Mutations in a helical minibinder against an oxidoreductase subunit

The starting design was an 85-residue helical minibinder that laid its fourth helix against NAD(P)H-dependent oxidoreductase subunit E from a Bacillota bacterium.

Target sequence, possibly one domain of the protein: MAILMVSVCAGTSCHLLGNQAIVDVLENMPPSLQKQVKFGYTSCLGDCGEGPCVTIGDKVLKHASPERVLDMIKEELAAKK

Starting binder sequence: SKSAVFKRLTKLVKGASPDTAEEVIDEMYNVGKTFLEAIGAKEAIKKLDALHKKAKAMLKEWGKPGAKTVLIIYRANIEDIIDNA

Computed backbone of the complex, before any changes:
Amino acid sequence: MAILMVSVCAGTSCHLLGNQAIVDVLENMPPSLQKQVKFGYTSCLGDCGEGPCVTIGDKVLKHASPERVLDMIKEELAAKK
Amino acid sequence: SKSAVFKRLTKLVKGASPDTAEEVIDEMYNVGKTFLEAIGAKEAIKKLDALHKKAKAMLKEWGKPGAKTVLIIYRANIEDIIDNA
Repeated sequence: MAILMVSVCAGTSCHLLGNQAIVDVLENMPPSLQKQVKFGYTSCLGDCGEGPCVTIGDKVLKHASPERVLDMIKEELAAKK
Repeated sequence: SKSAVFKRLTKLVKGASPDTAEEVIDEMYNVGKTFLEAIGAKEAIKKLDALHKKAKAMLKEWGKPGAKTVLIIYRANIEDIIDNA
């Protein structure tokens, strides 16, 4: 069973209000997704103007939203099959 | 079909507002339940019933600012129930 690593930017400039909805979704994903995904926080690596930023596997999603994060997670998991 | 159900759920979420969110939760429930009943998935219906109650509770707790997030979570969980039915 492959584990997909997801990192949510917690940097002050990328900012807390925009990424809380993303964290809420990640915490409430369906069980089948939750067992394939591990998520955590990371420092902002530099491009705060394009936040919220979420790293999904080895790809970076800029201007992230809860829906886009879920879609990309599903796409990445499907690609590994 | 499963694909048609998922498309309908997506349209419901996209068309929703904080003021219509509870109504949309009920319609999403009906869409999912109709499909699960059609395929005889009684255990999945029990899961959907529990999820429906949780979605309404989350909407009450998170209020209008969280309404869209509740719908996105609800859709993802309905789709998972259907996929595993």

All structures and changes in binding described here were computed, and none was measured.

Along helix 4, binder I72 rested against target P66 and E67, and binder I73 against target V25 and N28. The binder's A76, N77 and D80 gathered around P30 in a target loop, with N77 hydrogen bonding to the backbone of target N28, and D80 to target S32. Salt bridges joined binder R75 to target E67 and binder E79 to target K74. From helix 3, binder W62 leaned on target D24. Every mutation below was in the binder and was made on the best design so far, the working design.

1. I72L, R75M and A76V together were predicted to be tolerated, with no gain, so the starting design stayed. Leucine kept the contacts of isoleucine with target P66 and E67, and valine sat on target P30 as alanine had. Methionine gave up the salt bridge to target E67 and found no lasting partner. That bridge was probably dispensable, unless the other mutations made up for it.

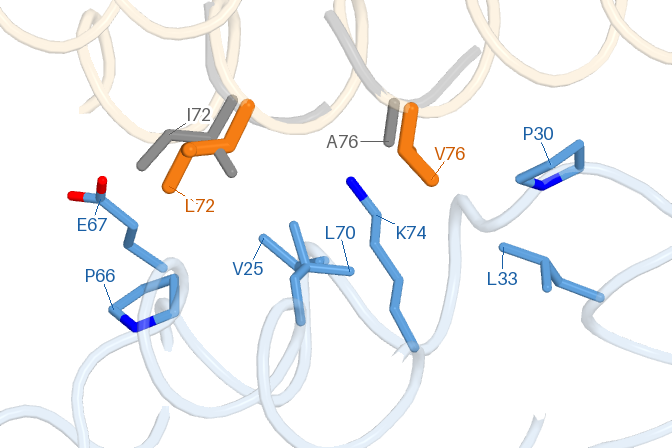
I72L and A76V, with old side chains in gray, new ones in orange, and target residues including P30, P66 and E67 in blue. Each close-up shows one of several predicted models, with close polar atoms joined by dashes; the description keeps to bonds found in a majority of the models.

2. With I72M, A76V and D80E, the modelled interaction got much weaker, and the mutant was dropped. It could not be placed reliably on the target, so its contacts were unknown. Since valine at 76 had just been accommodated, suspicion fell on the flexible methionine facing target P66 and E67, or on the longer glutamate, which may have overshot target S32.

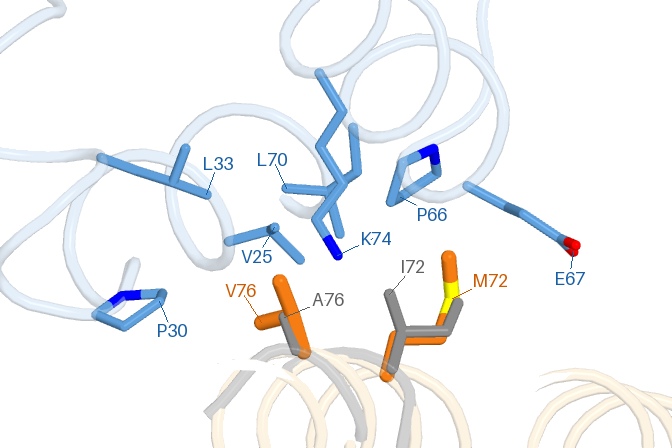
I72M and A76V near target P30, P66, E67 and L70.

3. D80P alone was predicted to be severely damaging and was not kept. Aspartate had touched target P30 and hydrogen bonded to target S32, whereas the mutant had no dependable binding mode. Proline lacks both that polar side chain and the backbone amide hydrogen a helix relies on, so it may have cost the bond and distorted helix 4 as well.

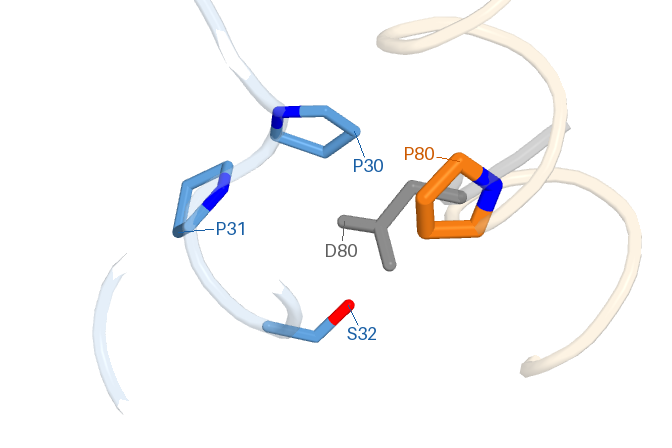
D80P overlaid on the earlier design's pose, beside target P30, P31 and S32.

4. Combining K54P, N77D and N84K made the modelled interaction far weaker, and none was retained. Binder K54 had only grazed target N28, and binder N84 had no regular partner. No credible complex emerged, but there were two plausible causes: proline could have disrupted helix 3, and a charged aspartate at 77 could not donate a hydrogen bond to the backbone of target N28 as asparagine could.

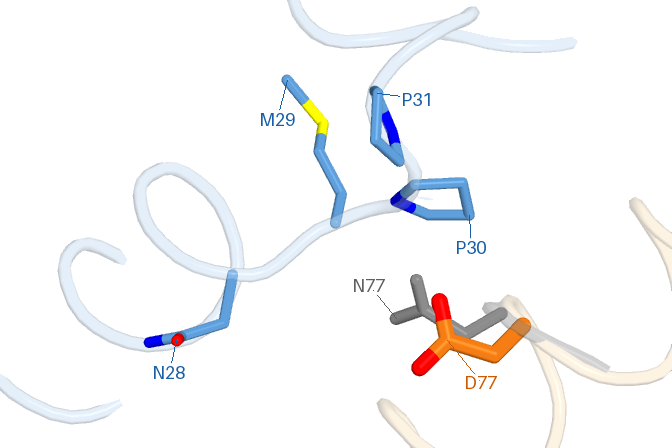
N77D alongside target N28, M29, P30 and P31.

5. The M58Y, I73S and E79D mutant was predicted to bind much more weakly and was set aside. Its position on the target was uncertain. Serine would have removed most of the nonpolar surface that binder I73 offered target V25 and N28, while aspartate would have shortened the reach to target K74. Tyrosine added bulk where methionine had brushed target N28. Any of these could have contributed.

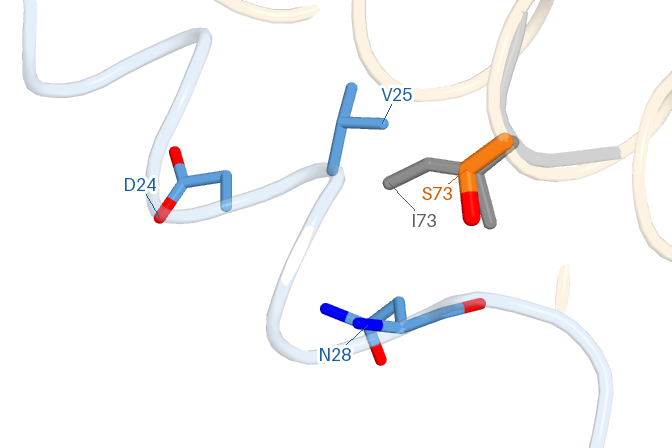
I73S superimposed on the earlier design's pose, with target D24, V25 and N28.

6. M58T left the modelled interaction essentially unchanged, and the working design kept its methionine. The glancing contact with target N28 disappeared with the shorter threonine, and nothing replaced it. This helix 3 side chain therefore seemed to contribute little to the interface.

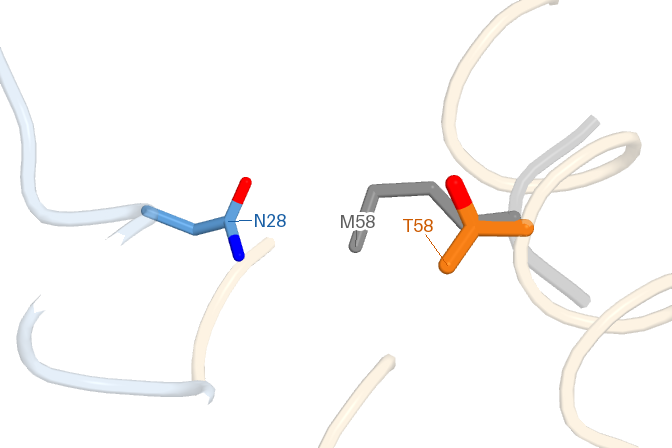
M58T and target N28.

7. Together, I72H, R75K and A76N were predicted to be highly damaging and were discarded. No trustworthy arrangement of the two chains was found. Lysine preserved the charge opposite target E67, so the likelier trouble lay in putting polar side chains at 72 and 76. The original residues had covered the nonpolar rings of target P66 and P30, which offer buried polar groups little in return for lost water.

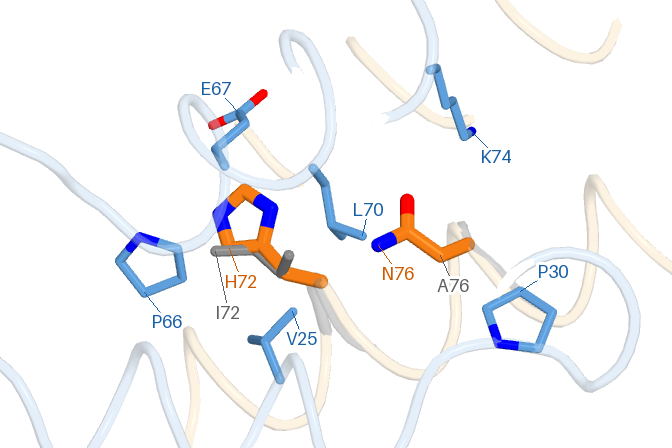
I72H and A76N laid over the earlier design's pose, near target P30, P66 and E67.

8. I73L, A76T and D80N sharply weakened the modelled interaction, so the working design stood. Modest as the substitutions were, the mutant had no well-defined placement. Leucine moved the branch point of the side chain facing target V25 and N28, threonine brought a hydroxyl toward target P30, and asparagine removed the charge beside target S32. The patch appeared sensitive to fine detail, though the three effects could not be separated.

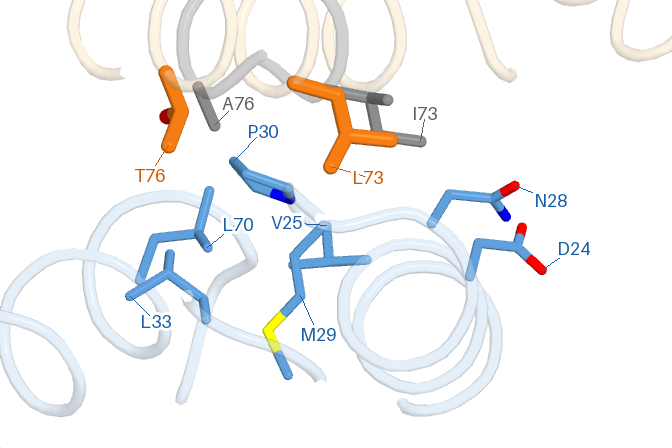
I73L and A76T with target residues including V25, N28 and P30.

9. G66K was predicted to be advantageous, and this mutant became the working design. Glycine, in the binder loop leading into helix 4, had made no persistent contact. Lysine reached out to form a salt bridge with target D24, the residue on which binder W62 leaned. As the only mutation, it accounted for the gain, most likely by giving that acidic group a complementary charge without altering helix 4.

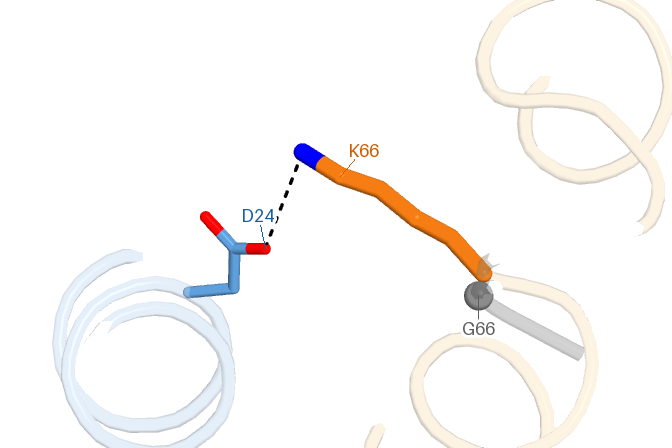
G66K and target D24.

10. On introducing K66Y, I73N and A76Y, the modelled interaction became much weaker, and the mutations were abandoned. Tyrosine at 66 could not keep the new salt bridge to target D24. Asparagine made the contact with target V25 polar, and a large ring replaced the small alanine against target P30. With no reliable structure of the complex, lost charge, lost packing and crowding all remained possible explanations.

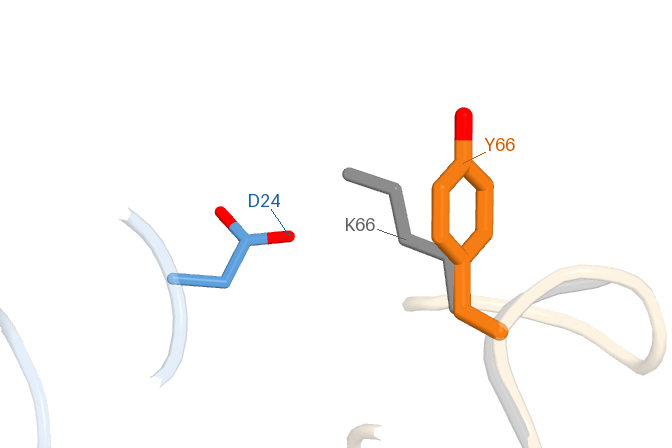
K66Y overlaid on the earlier design's pose, next to target D24.

11. E23K, H52R and K68M were predicted to be tolerated, but brought no benefit and were not carried forward. These positions lay on binder helices 2, 3 and 4, respectively, and none engaged the target consistently before or after mutation. Changing charges outside the contact patch seemed to matter little here.

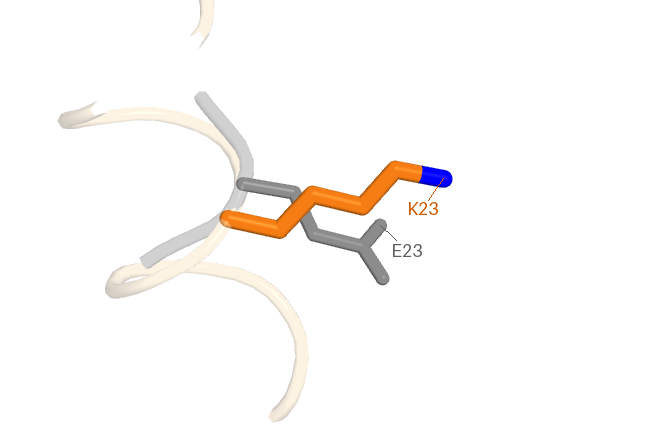
E23K on the binder, with no target residue near enough to draw.

12. D80F weakened the modelled interaction, and aspartate was retained. The phenyl ring spread over target P30, P31 and S32, adding a contact with P31 but losing the hydrogen bond to S32. Broader packing apparently did not repay that loss, suggesting that this end of the site preferred a polar partner for the serine.

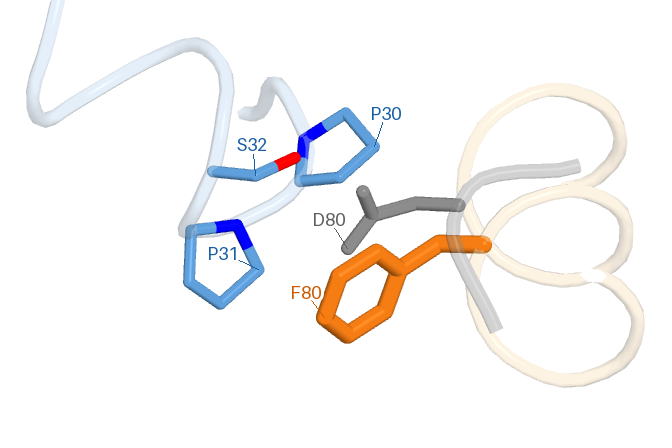
D80F beside target P30, P31 and S32.

13. K11N made no appreciable difference to predicted binding and was not adopted. Neither lysine nor asparagine at this helix 1 position held a contact with the target, so removing the charge had no evident interaction to disturb.

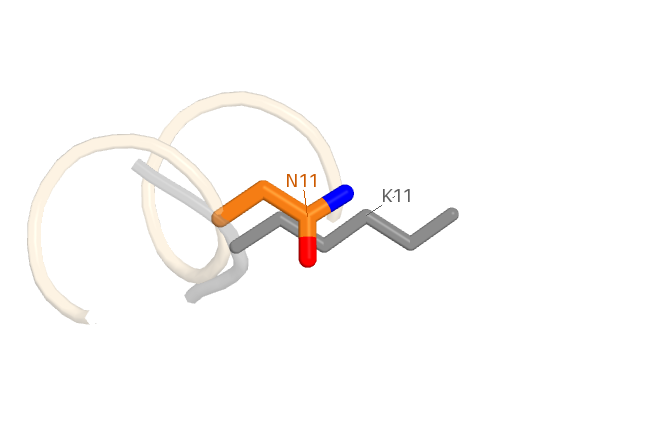
K11N on the binder, with no target residue close enough to appear.

14. The combination of I73F, N77E and N84Q was predicted to be very damaging and was rejected. The mutant found no convincing seat on the target. Phenylalanine may have been too bulky against target V25 and N28, while glutamate, like aspartate earlier, put an acid where asparagine had bonded to the target backbone. Binder N84 only skimmed target S32 in the working design, making its replacement a less likely cause.

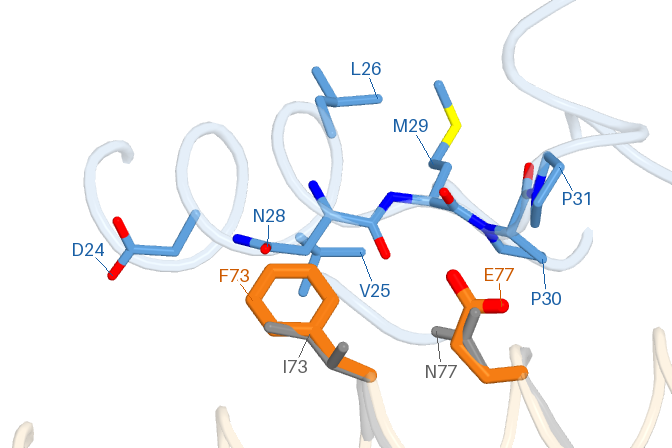
I73F and N77E superimposed on the earlier design's pose, with target V25, N28, M29 and P30.

15. With F6M, K7R and N77H, the modelled interaction got stronger, and all three entered the working design. Histidine preserved the hydrogen bond to the backbone of target N28 and the packing on target P30, and also reached target M29. Its ring can donate a hydrogen bond while presenting a broader face than asparagine. That made it the likeliest contributor, since the two helix 1 positions stayed out of contact, but it was never tested alone.

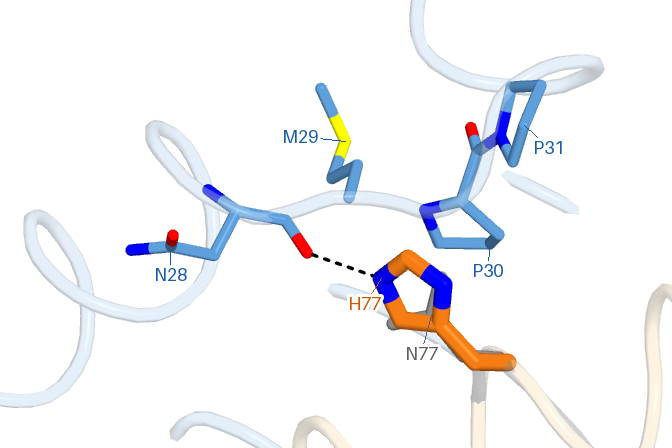
N77H alongside target N28, M29, P30 and P31.

16. V5R, L9T and V24A were predicted to be advantageous as a set and were carried into the working design. Binder positions 5 and 9 lay on helix 1, and position 24 on helix 2. Each became less hydrophobic, yet none had a sustained target contact in either form. The contacts did not explain this gain.

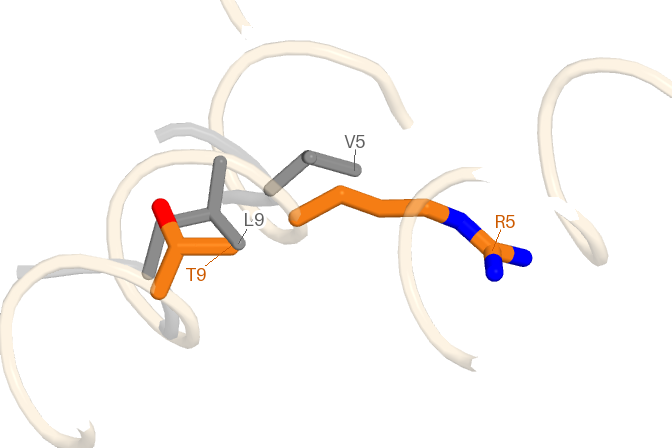
V5R and L9T on the binder, with no target residue within drawing distance.

17. After E23K, V31I and A55S, predicted binding was about the same, and the working design was left alone. The first two mutations sat on binder helix 2 and the third on helix 3, all without stable target contacts before or after. As in the earlier mutant containing E23K, the changes appeared to be tolerated away from the interface.

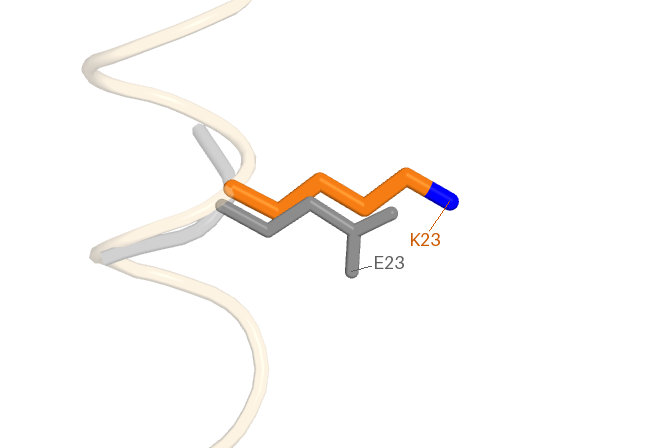
E23K on the binder, with no target residue close enough to show.

18. T69Y, I72Y and H77T greatly weakened the modelled interaction and were not kept. Binder T69 had lightly touched target A21, D24 and V25, and binder I72 had rested on target P66 and E67, so tyrosines a helical turn apart may have crowded the interface. Threonine was perhaps too short to reproduce histidine's bond to target N28. The mutant's placement was too uncertain to check either idea.

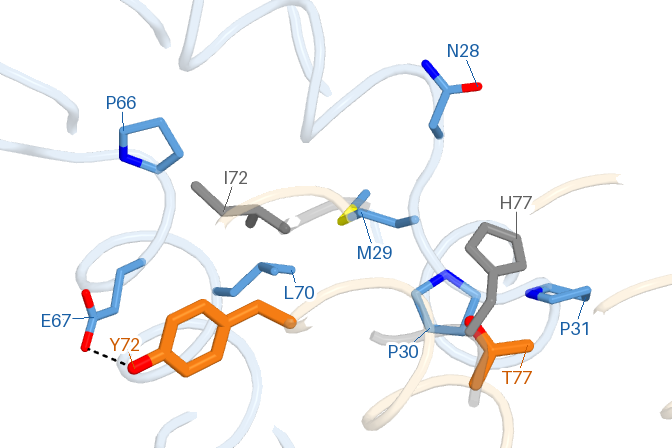
I72Y and H77T near target N28, P30, P66 and E67.

The best design overall was mutant 16, which carried V5R, F6M, K7R, L9T, V24A, G66K and N77H. Its modelled interaction was far stronger than that of the starting design, and its interface was predicted with confidence.

Final binder sequence: SKSARMRRTTKLVKGASPDTAEEAIDEMYNVGKTFLEAIGAKEAIKKLDALHKKAKAMLKEWGKPKAKTVLIIYRAHIEDIIDNA

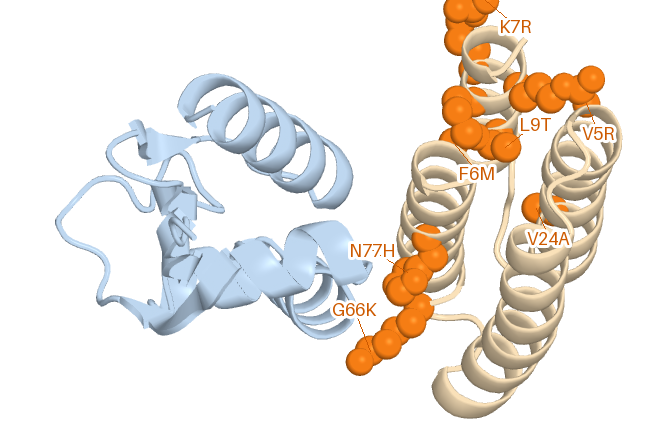
The whole final complex, with the target in pale blue, the binder in pale orange, and side chains that differ from the start as orange spheres.

For this target, the predictions favored a closely fitted helix 4 with a nonpolar center. That meant a branched aliphatic residue, isoleucine or leucine, at binder 72 against target P66 and E67, isoleucine at binder 73 against target V25 and N28, and alanine or valine at binder 76 over target P30. Every mutant that replaced I73 fared much worse, although each carried other mutations too.

Around that center, the predictions favored specific polar partners: lysine at binder 66 for target D24, which binder W62 also covered; histidine at binder 77 to bond with the backbone of target N28 and pack on target M29 and P30; and aspartate at binder 80 for target S32. Binder E79 kept its salt bridge with target K74. The case for binder R75 was weaker, since it could be replaced in one tolerated mutant and ended up close to the like charge of target K74.

The clearest things to avoid, on these predictions, were proline and phenylalanine at binder 80. Combined mutations also argued, less directly, against polar or bulky aromatic residues at binder 72, 73 and 76, against acids or threonine at 77, and against proline within helix 3.